Mutations in an 80-residue minibinder against a phosphopantetheine-binding protein

The target is a phosphopantetheine-binding protein from Synechococcales.

Target sequence: MQNILLSQLVMNTEITAEDISGWVIDYLADLFQVPADTIDPALQFDELGVDSSLAIGLTGDLEEWLGCTINPTLLYQYTTIESLSGALAEQMASAHT

Starting binder sequence: SLINEVRNALEELKKFLPEREARRHEQLSEYFIGQVEEAAAGPGEPGGEAALAEALRKLEKHRDEMKAYIERLEARRAAQ

Predicted structure:
Amino acid sequence: MQNILLSQLVMNTEITAEDISGWVIDYLADLFQVPADTIDPALQFDELGVDSSLAIGLTGDLEEWLGCTINPTLLYQYTTIESLSGALAEQMASAHT
Amino acid sequence: SLINEVRNALEELKKFLPEREARRHEQLSEYFIGQVEEAAAGPGEPGGEAALAEALRKLEKHRDEMKAYIERLEARRAAQ
Repeated sequence: MQNILLSQLVMNTEITAEDISGWVIDYLADLFQVPADTIDPALQFDELGVDSSLAIGLTGDLEEWLGCTINPTLLYQYTTIESLSGALAEQMASAHT
Repeated sequence: SLINEVRNALEELKKFLPEREARRHEQLSEYFIGQVEEAAAGPGEPGGEAALAEALRKLEKHRDEMKAYIERLEARRAAQ
């Protein structure tokens, strides 16, 4: 039916910044019981209502999904969903070399 | 002092948590303490007082968030 291209096979193993951003948005939307489109990825985590205990839970669940160590301090260094997602995607790309 | 208050709150919080989660909270506390110590040790730059004030505000917020979490954990344990 469909030809499997080598490039499609390789891309199935890569997690992008967009994938991470979407995951975090969905995670927070479920946690706060709000629609995903109300989660602004440009707002700071504390503006979204993420405190230290939620930051620990979020980074722990991210670590489980991504299969790599994620220091909880990253949310305080990359303080928005946008910036965190970009930093993690770059970290993931570097760790696979 | 604020640093001592944070360390005391951290030690209290760790009593409620499994080791892995306790260590992650410790990482956050040491990060915020370290930012205050760094800002306090680098005098003389323009904006250095603002950097210290901001680091102290973040450390105080962290302390308050830990104290609030401890209260929630105590309430849950007492209700069970």

All structures and all effects of mutation described here are computed predictions, not measurements.

Round 1. Predicted binding to the target is improved by p.His62Phe. In the starting design, His62 on binder helix 3 forms a hydrogen bond with target Ser52. Phenylalanine packs against that serine instead, and binder Tyr31 loses touch with target Gln77. A nonpolar ring of this size appears to be worth more here than the hydrogen bond. The mutation is carried forward.

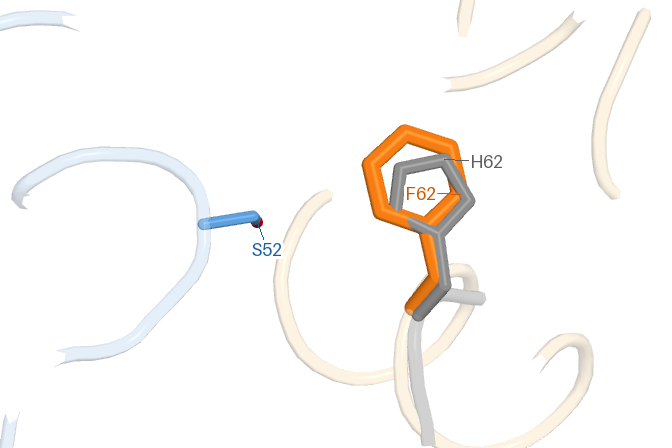
The p.His62Phe site with target Ser52, showing the old side chain in gray, the new one in orange and the target residue in blue. The close-ups each come from a single predicted structure, whose polar contacts are dashed; the description keeps to bonds found in a majority of the models.

Round 2. The model indicates that p.Glu65Gln weakens the interface. Glu65, on binder helix 3, lies against target Asp51 and hydrogen-bonds to both the backbone and side chain of target Ser52. Glutamine keeps these contacts, and binder Lys61 gains a salt bridge to target Asp46, so the contacts do not explain the loss. Ser52 begins a target helix, where backbone NH groups may prefer a well-placed carboxylate to a neutral amide. Glu65 stays.

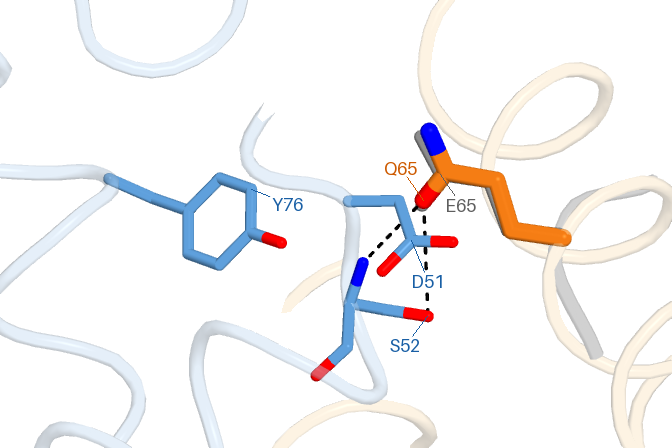
The p.Glu65Gln site with target Asp51, Ser52 and Tyr76.

Round 3. For the variant combining p.Arg20Glu, p.Arg24Asn, p.Phe32Asn and p.Glu65Leu, the predicted result is a large loss of binding relative to the best design so far. Before mutation, both binder arginines form salt bridges with target Glu63, Phe32 rests against target Tyr76, and Glu65 hydrogen-bonds to target Ser52. The variant cannot be placed reliably on the target, so its contacts are unknown. Removing charged and aromatic partners together is a plausible cause, but no single mutation can be blamed, and none is kept.

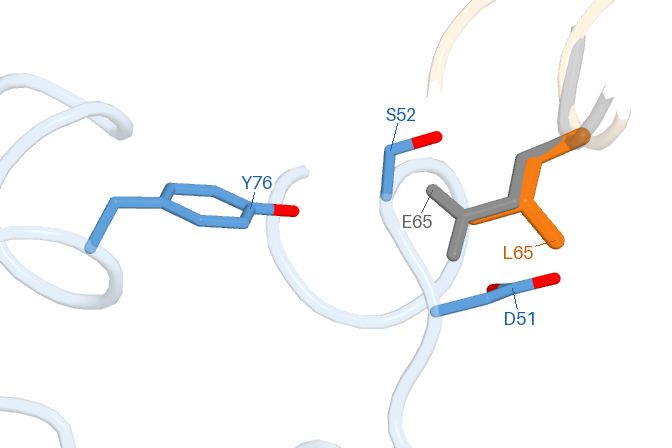
The p.Glu65Leu site with target Asp51, Ser52 and Tyr76, the variant being superimposed on the earlier design's pose.

Round 4. With p.Tyr31His, the design is expected to bind less well than the best design so far. Tyr31, on binder helix 2, spans target Thr73 and Tyr76, whereas histidine reaches only Thr73. The smaller, more polar ring probably covers this patch less effectively. Tyr31 is retained.

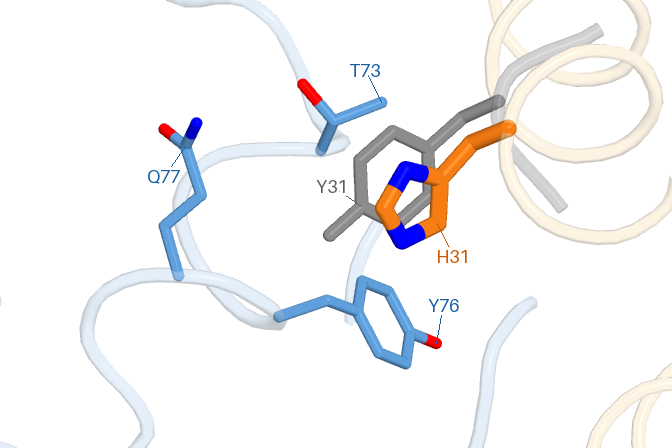
The p.Tyr31His site with target Thr73, Tyr76 and Gln77.

Round 5. The expectation is that p.Phe32Trp greatly weakens binding. Either ring at this helix 2 position of the binder contacts target Tyr76. Elsewhere, binder Arg24 gains packing against target Thr59, while binder Arg72 loses its hydrogen bond to target Ser53. These distant changes suggest that the bulkier indole disturbs how the binder sits. The mutation is discarded.

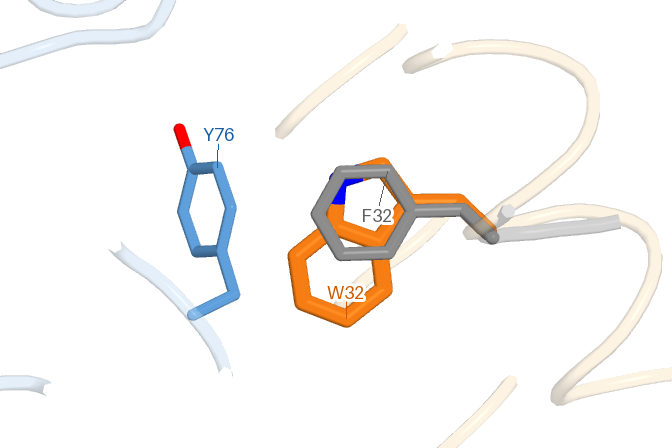
The p.Phe32Trp site with target Tyr76.

Round 6. Modelled binding is severely impaired by p.Tyr31Leu. Leucine still meets target Thr73 and Tyr76, but binder Gln27 no longer touches target Pro72, and the hydrogen bond from binder Arg72 to target Ser53 disappears. Since histidine costs less at this position, a flat aromatic ring may matter more than hydrophobicity alone. Tyr31 again stays.

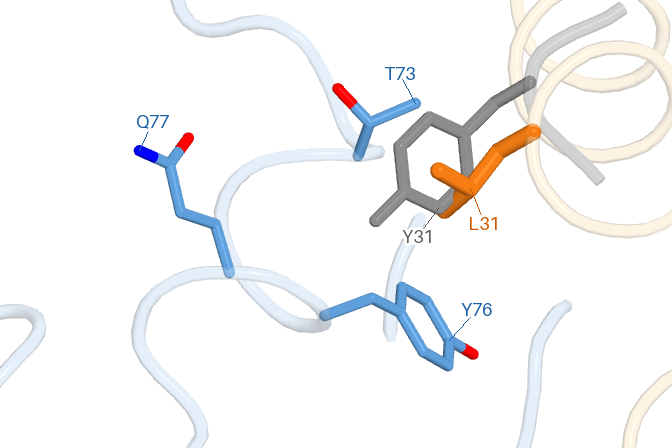
The p.Tyr31Leu site with target Thr73, Tyr76 and Gln77.

Round 7. When p.Arg20Met, p.Phe32Leu, p.Glu65Val and p.Tyr69His are examined together, the result is a large loss in computed binding. Met20 gives up the salt bridge to target Glu63, and His69 lacks the tyrosine's contact with target Ser53. Val65 touches target Asp51 and Ser53 but makes no hydrogen bonds to Ser52, while Leu32 remains against target Tyr76. Among other shifts, binder Leu28 trades target Pro72 for Ser52, and binder Arg72 releases target Ser53. The new packing seems a poor exchange for the lost polar contacts, although the individual effects cannot be separated. The set is dropped.

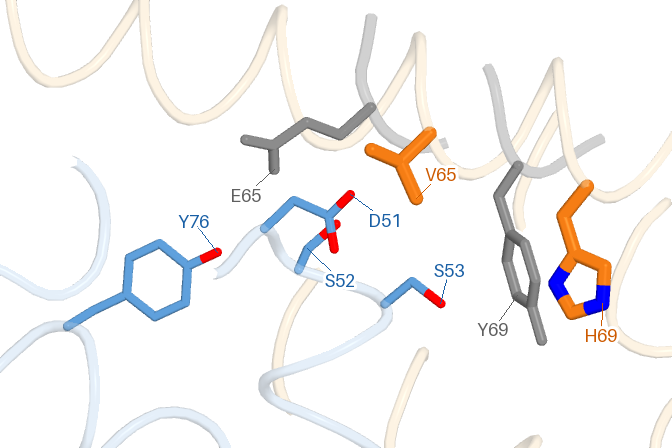
The p.Glu65Val and p.Tyr69His sites with target Asp51, Ser52, Ser53 and Tyr76.

Round 8. With p.Phe32Ile, the design is predicted to be a much poorer binder than the best design so far. Isoleucine contacts target Tyr76 as phenylalanine does, and no other contact changes to account for the result. One interpretation is that a beta-branched aliphatic side chain cannot reproduce the fit of a phenyl ring against the tyrosine. Phe32 is retained.

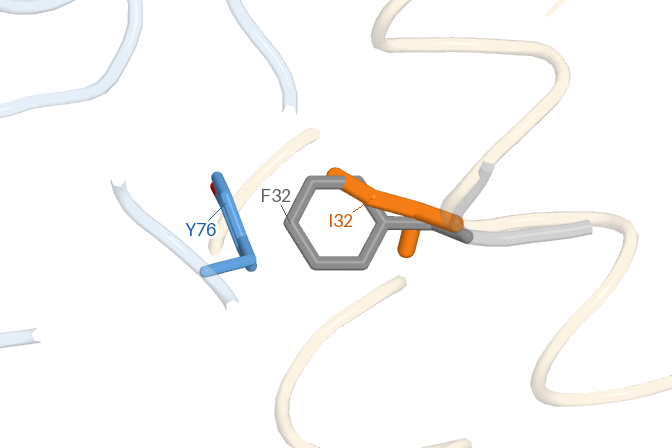
The p.Phe32Ile site with target Tyr76.

Round 9. According to the model, combining p.His25Tyr, p.Leu28Met, p.Tyr31Asp and p.Phe62Thr greatly weakens the interface. The original binder residues supply much of the packing: His25 against target Ile56, Leu28 against target Ile56, Pro72, Thr73 and Tyr76, Tyr31 against the last two of these, and Phe62 against target Ser52. No dependable binding arrangement emerges for the variant. The central packing surface is probably disrupted, though the share of each mutation is unknown. All four are discarded.

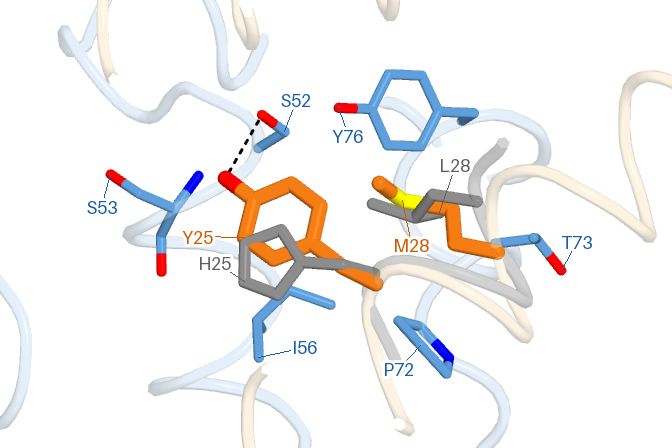
The p.Leu28Met and p.His25Tyr sites with target Ser52, Ser53, Ile56, Pro72, Thr73 and Tyr76.

Round 10. Predicted binding is strongly impaired by p.Lys61Pro. Binder Lys61 only grazes target Asp46, and proline makes no persistent contact, so little is lost directly. Proline lacks the backbone NH needed within a helix, however, and it likely distorts binder helix 3, which presents Phe62 and Glu65 to the target. Lys61 stays.

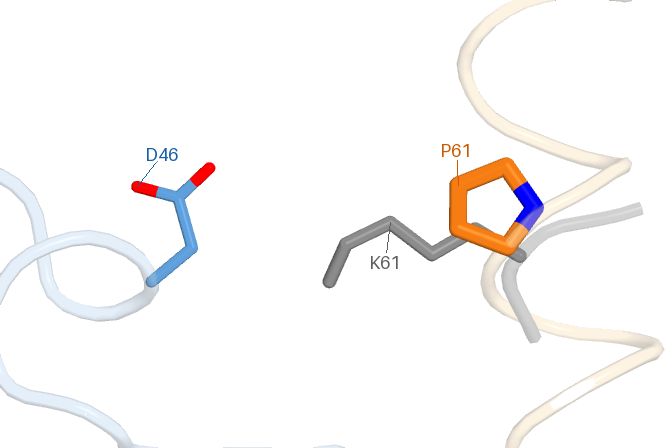
The p.Lys61Pro site with target Asp46.

Round 11. Together, p.Arg20Glu, p.Ser29Thr, p.Phe32Leu and p.Glu65Asp are expected to weaken binding sharply. Glu20 replaces a salt bridge with a negative charge near target Glu63. Asp65 keeps the hydrogen bonds to target Ser52, but its carboxylate lies close to that of target Asp51. Leu32 still meets target Tyr76, and binder position 29 has no stable contact before or after. Binder His25 takes over from Arg72 in hydrogen-bonding to target Ser53, and binder Lys58 reaches target Tyr76. Charge repulsion and loss of the phenyl ring are possible causes, but neither is isolated. The set is not kept.

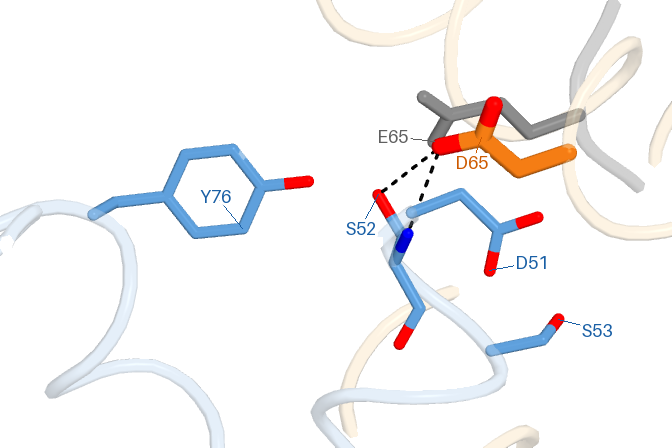
The p.Glu65Asp site with target Asp51, Ser52, Ser53 and Tyr76.

Round 12. The model indicates that p.His25Trp strengthens the interface. His25, on binder helix 2, touches only target Ile56. Tryptophan keeps that contact and extends over target Ser52 and Ser53. The larger ring probably buries more of the start of this target helix, beside the region already held by binder helix 3. The mutation joins p.His62Phe in the best design so far.

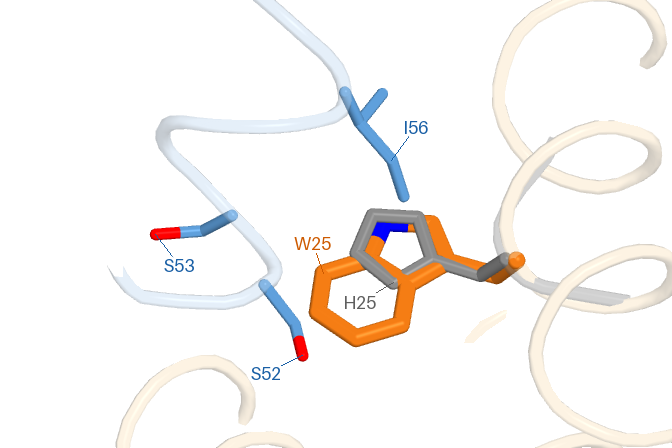
The p.His25Trp site with target Ser52, Ser53 and Ile56.

Round 13. For p.Phe32Tyr, the computed result is a large loss of binding relative to the best design so far. Tyrosine preserves the packing against target Tyr76 and adds a hydrogen bond to it, so the contacts offer no explanation. The hydroxyl may be costly to strip of water, or may crowd a site that closely fits a plain phenyl ring. Phe32 is retained.

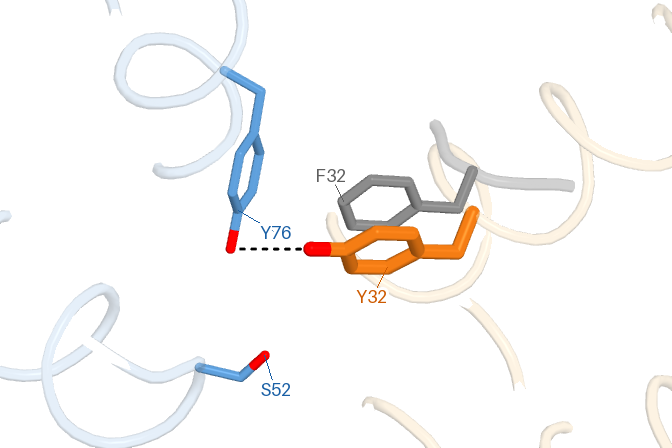
The p.Phe32Tyr site with target Ser52 and Tyr76.

Round 14. With p.Phe62Trp, the design is predicted to bind far less well than the best design so far. Tryptophan still lies against target Ser52. However, binder Arg24 loses its hydrogen bonds to target Thr59 and the backbone of target Ile70, and binder Tyr31 separates from target Tyr76. The indole seems too large for this site and may shift binder helix 2 relative to its partners. Phe62 stays.

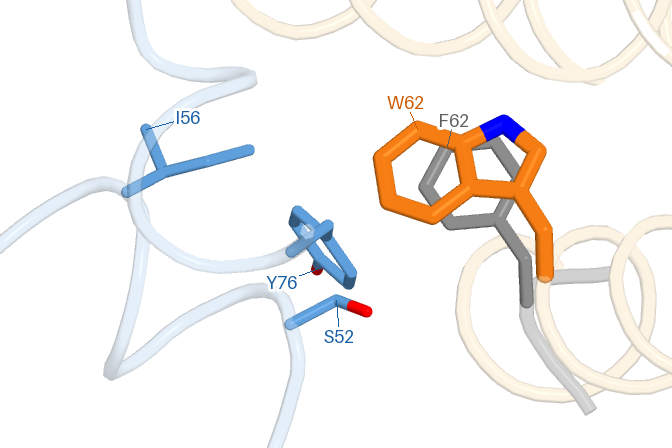
The p.Phe62Trp site with target Ser52, Ile56 and Tyr76.

Round 15. The expectation is that p.Glu65Leu, on its own, greatly weakens binding. The leucine side chain cannot make the glutamate's hydrogen bonds to target Ser52. The binder adopts a different orientation, in which Leu65 contacts target Ser52, Ile56 and Tyr76 and hydrogen-bonds to Ser52 through its own backbone. This suggests that Glu65 helps fix the binder's position on the target. The mutation is discarded.

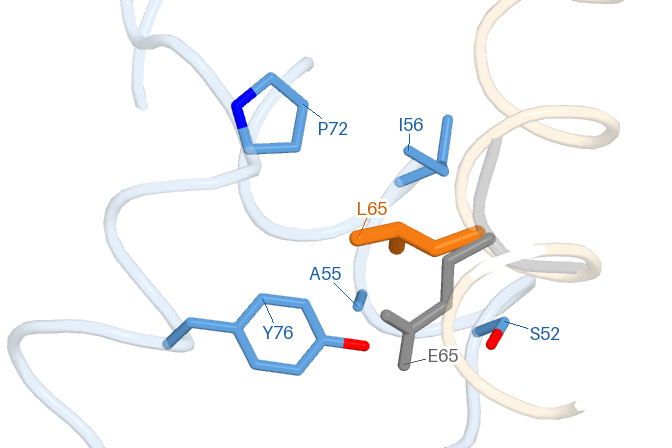
The p.Glu65Leu site with target Ser52, Ala55, Ile56, Pro72 and Tyr76, the earlier binder being superimposed on the new pose.

Round 16. Under p.Asn8Asp, p.Arg20Glu, p.Ala22Ser and p.Arg24Lys together, predicted binding is improved. On binder helix 2, Lys24 keeps the arginine's salt bridge to target Glu63 and its packing against target Ile56 and Pro72. It gives up the hydrogen bonds to target Thr59 and Ile70 and rests against Thr59 instead, while binder Glu21 gains contact with target Ile56. Glu20 exchanges a salt bridge for a like charge near target Glu63, which would ordinarily be unfavorable. Binder positions 8 and 22 make no lasting contact in either form. The contacts do not clearly explain the gain, and no one mutation can be credited. All four are carried forward.

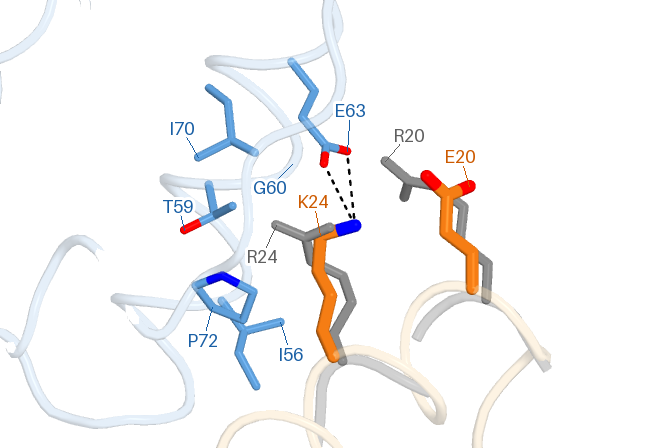
The p.Arg24Lys and p.Arg20Glu sites with target Ile56, Thr59, Gly60, Glu63, Ile70 and Pro72.

Round 17. In the model, p.Lys24Ile greatly weakens the interface. Isoleucine stays against target Ile56 and Pro72 but loses both the Thr59 contact and the salt bridge to target Glu63. Binder Tyr31 also leaves target Tyr76, and a new salt bridge from binder Lys61 to target Asp46 does not compensate. Position 24 appears to need a positive tip as well as a nonpolar stem. Lys24 is retained.

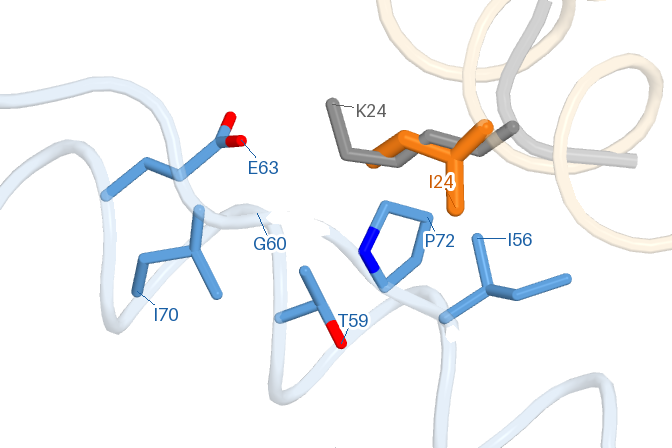
The p.Lys24Ile site with target Ile56, Thr59, Gly60, Glu63, Ile70 and Pro72.

Round 18. For the reversion p.Glu20Arg, predicted binding is about level with the best design so far. Arginine restores the salt bridge to target Glu63, and binder Lys24 gains a hydrogen bond to the backbone of target Ile70. These favorable-looking contacts bring no clear benefit, perhaps because water screens the charge at position 20 and Lys24 already pairs with target Glu63. Glu20 stays.

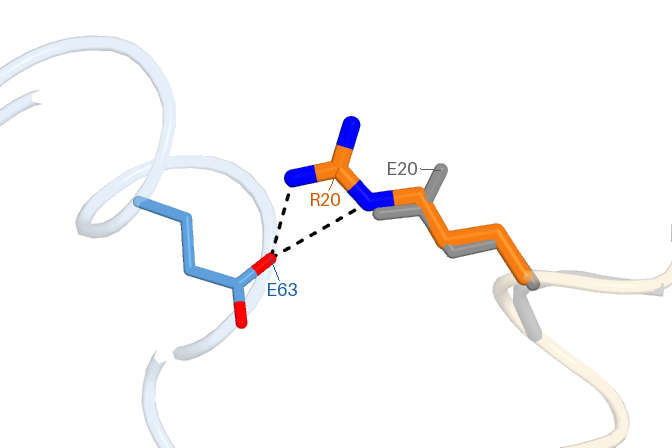
The p.Glu20Arg site with target Glu63.

Round 19. With p.Ile3Lys, p.Lys24Asp, p.Trp25Phe and p.Gly48Asp, the design is expected to be a far poorer binder than the best design so far. Its placement on the target is too uncertain to assign contacts. Asp24 reverses the charge that pairs with target Glu63, and Phe25 shrinks the ring that covers target Ser52, Ser53 and Ile56. These are the likelier causes, since binder Ile3 and Gly48 have no stable target contacts, although changing them could affect the fold. None of the four is kept.

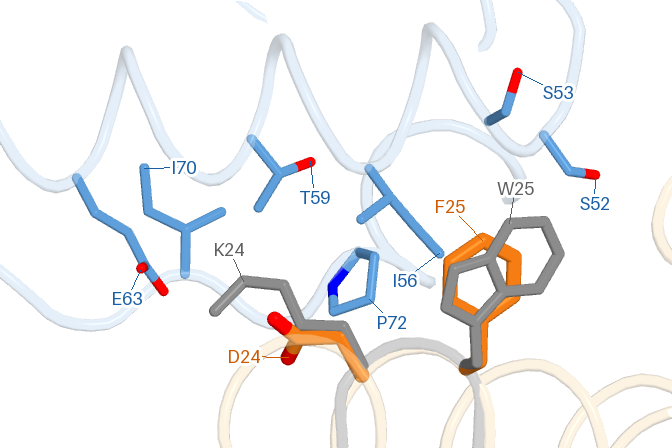
The p.Lys24Asp and p.Trp25Phe sites with target residues including Ser52, Ser53, Ile56 and Glu63, the variant being superimposed on the earlier design's pose.

The best design overall comes from round 16 and carries p.Asn8Asp, p.Arg20Glu, p.Ala22Ser, p.Arg24Lys, p.His25Trp and p.His62Phe. It is predicted to bind far better than the starting design, and its interface is modelled with confidence.

Final binder sequence: SLINEVRDALEELKKFLPEEESRKWEQLSEYFIGQVEEAAAGPGEPGGEAALAEALRKLEKFRDEMKAYIERLEARRAAQ

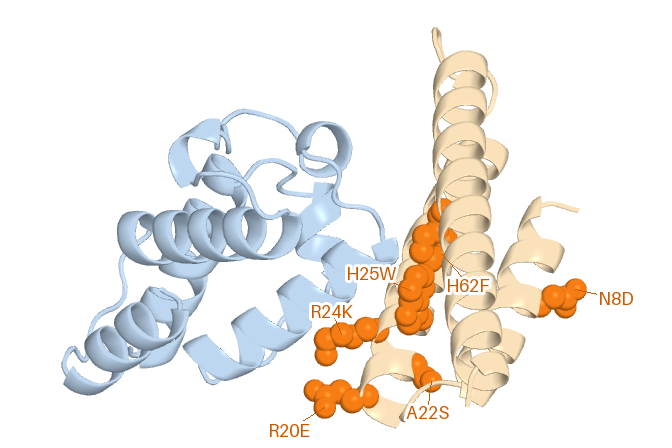
The final complex, with the target in pale blue, the binder in pale orange and the side chains that differ from the start as orange spheres.

The predictions favor a binder whose helices 2 and 3 carry the interface. On helix 2, position 24 calls for a long, positive side chain, lysine or arginine, that crosses target Ile56 and Pro72 and pairs with Glu63. Tryptophan at 25 covers target Ser52, Ser53 and Ile56, while tyrosine at 31 and phenylalanine at 32 suit the patch around target Tyr76. Binder Leu28 links these regions, though it is never varied alone. The charge at position 20 matters little alongside Lys24.

On helix 3, the predictions favor phenylalanine at 62 against target Ser52 and glutamate at 65 to hydrogen-bond with the same serine. Binder Tyr69 and Arg72 contact target Ser53, but their separate contributions are untested. The predictions disfavor a nonpolar or acidic residue at 24, histidine or leucine at 31, every replacement tried at 32 and 65, tryptophan at 62, and proline at 61 within the helix. Ring size has to be matched to each site, and an added hydrogen bond or salt bridge does not by itself improve predicted binding.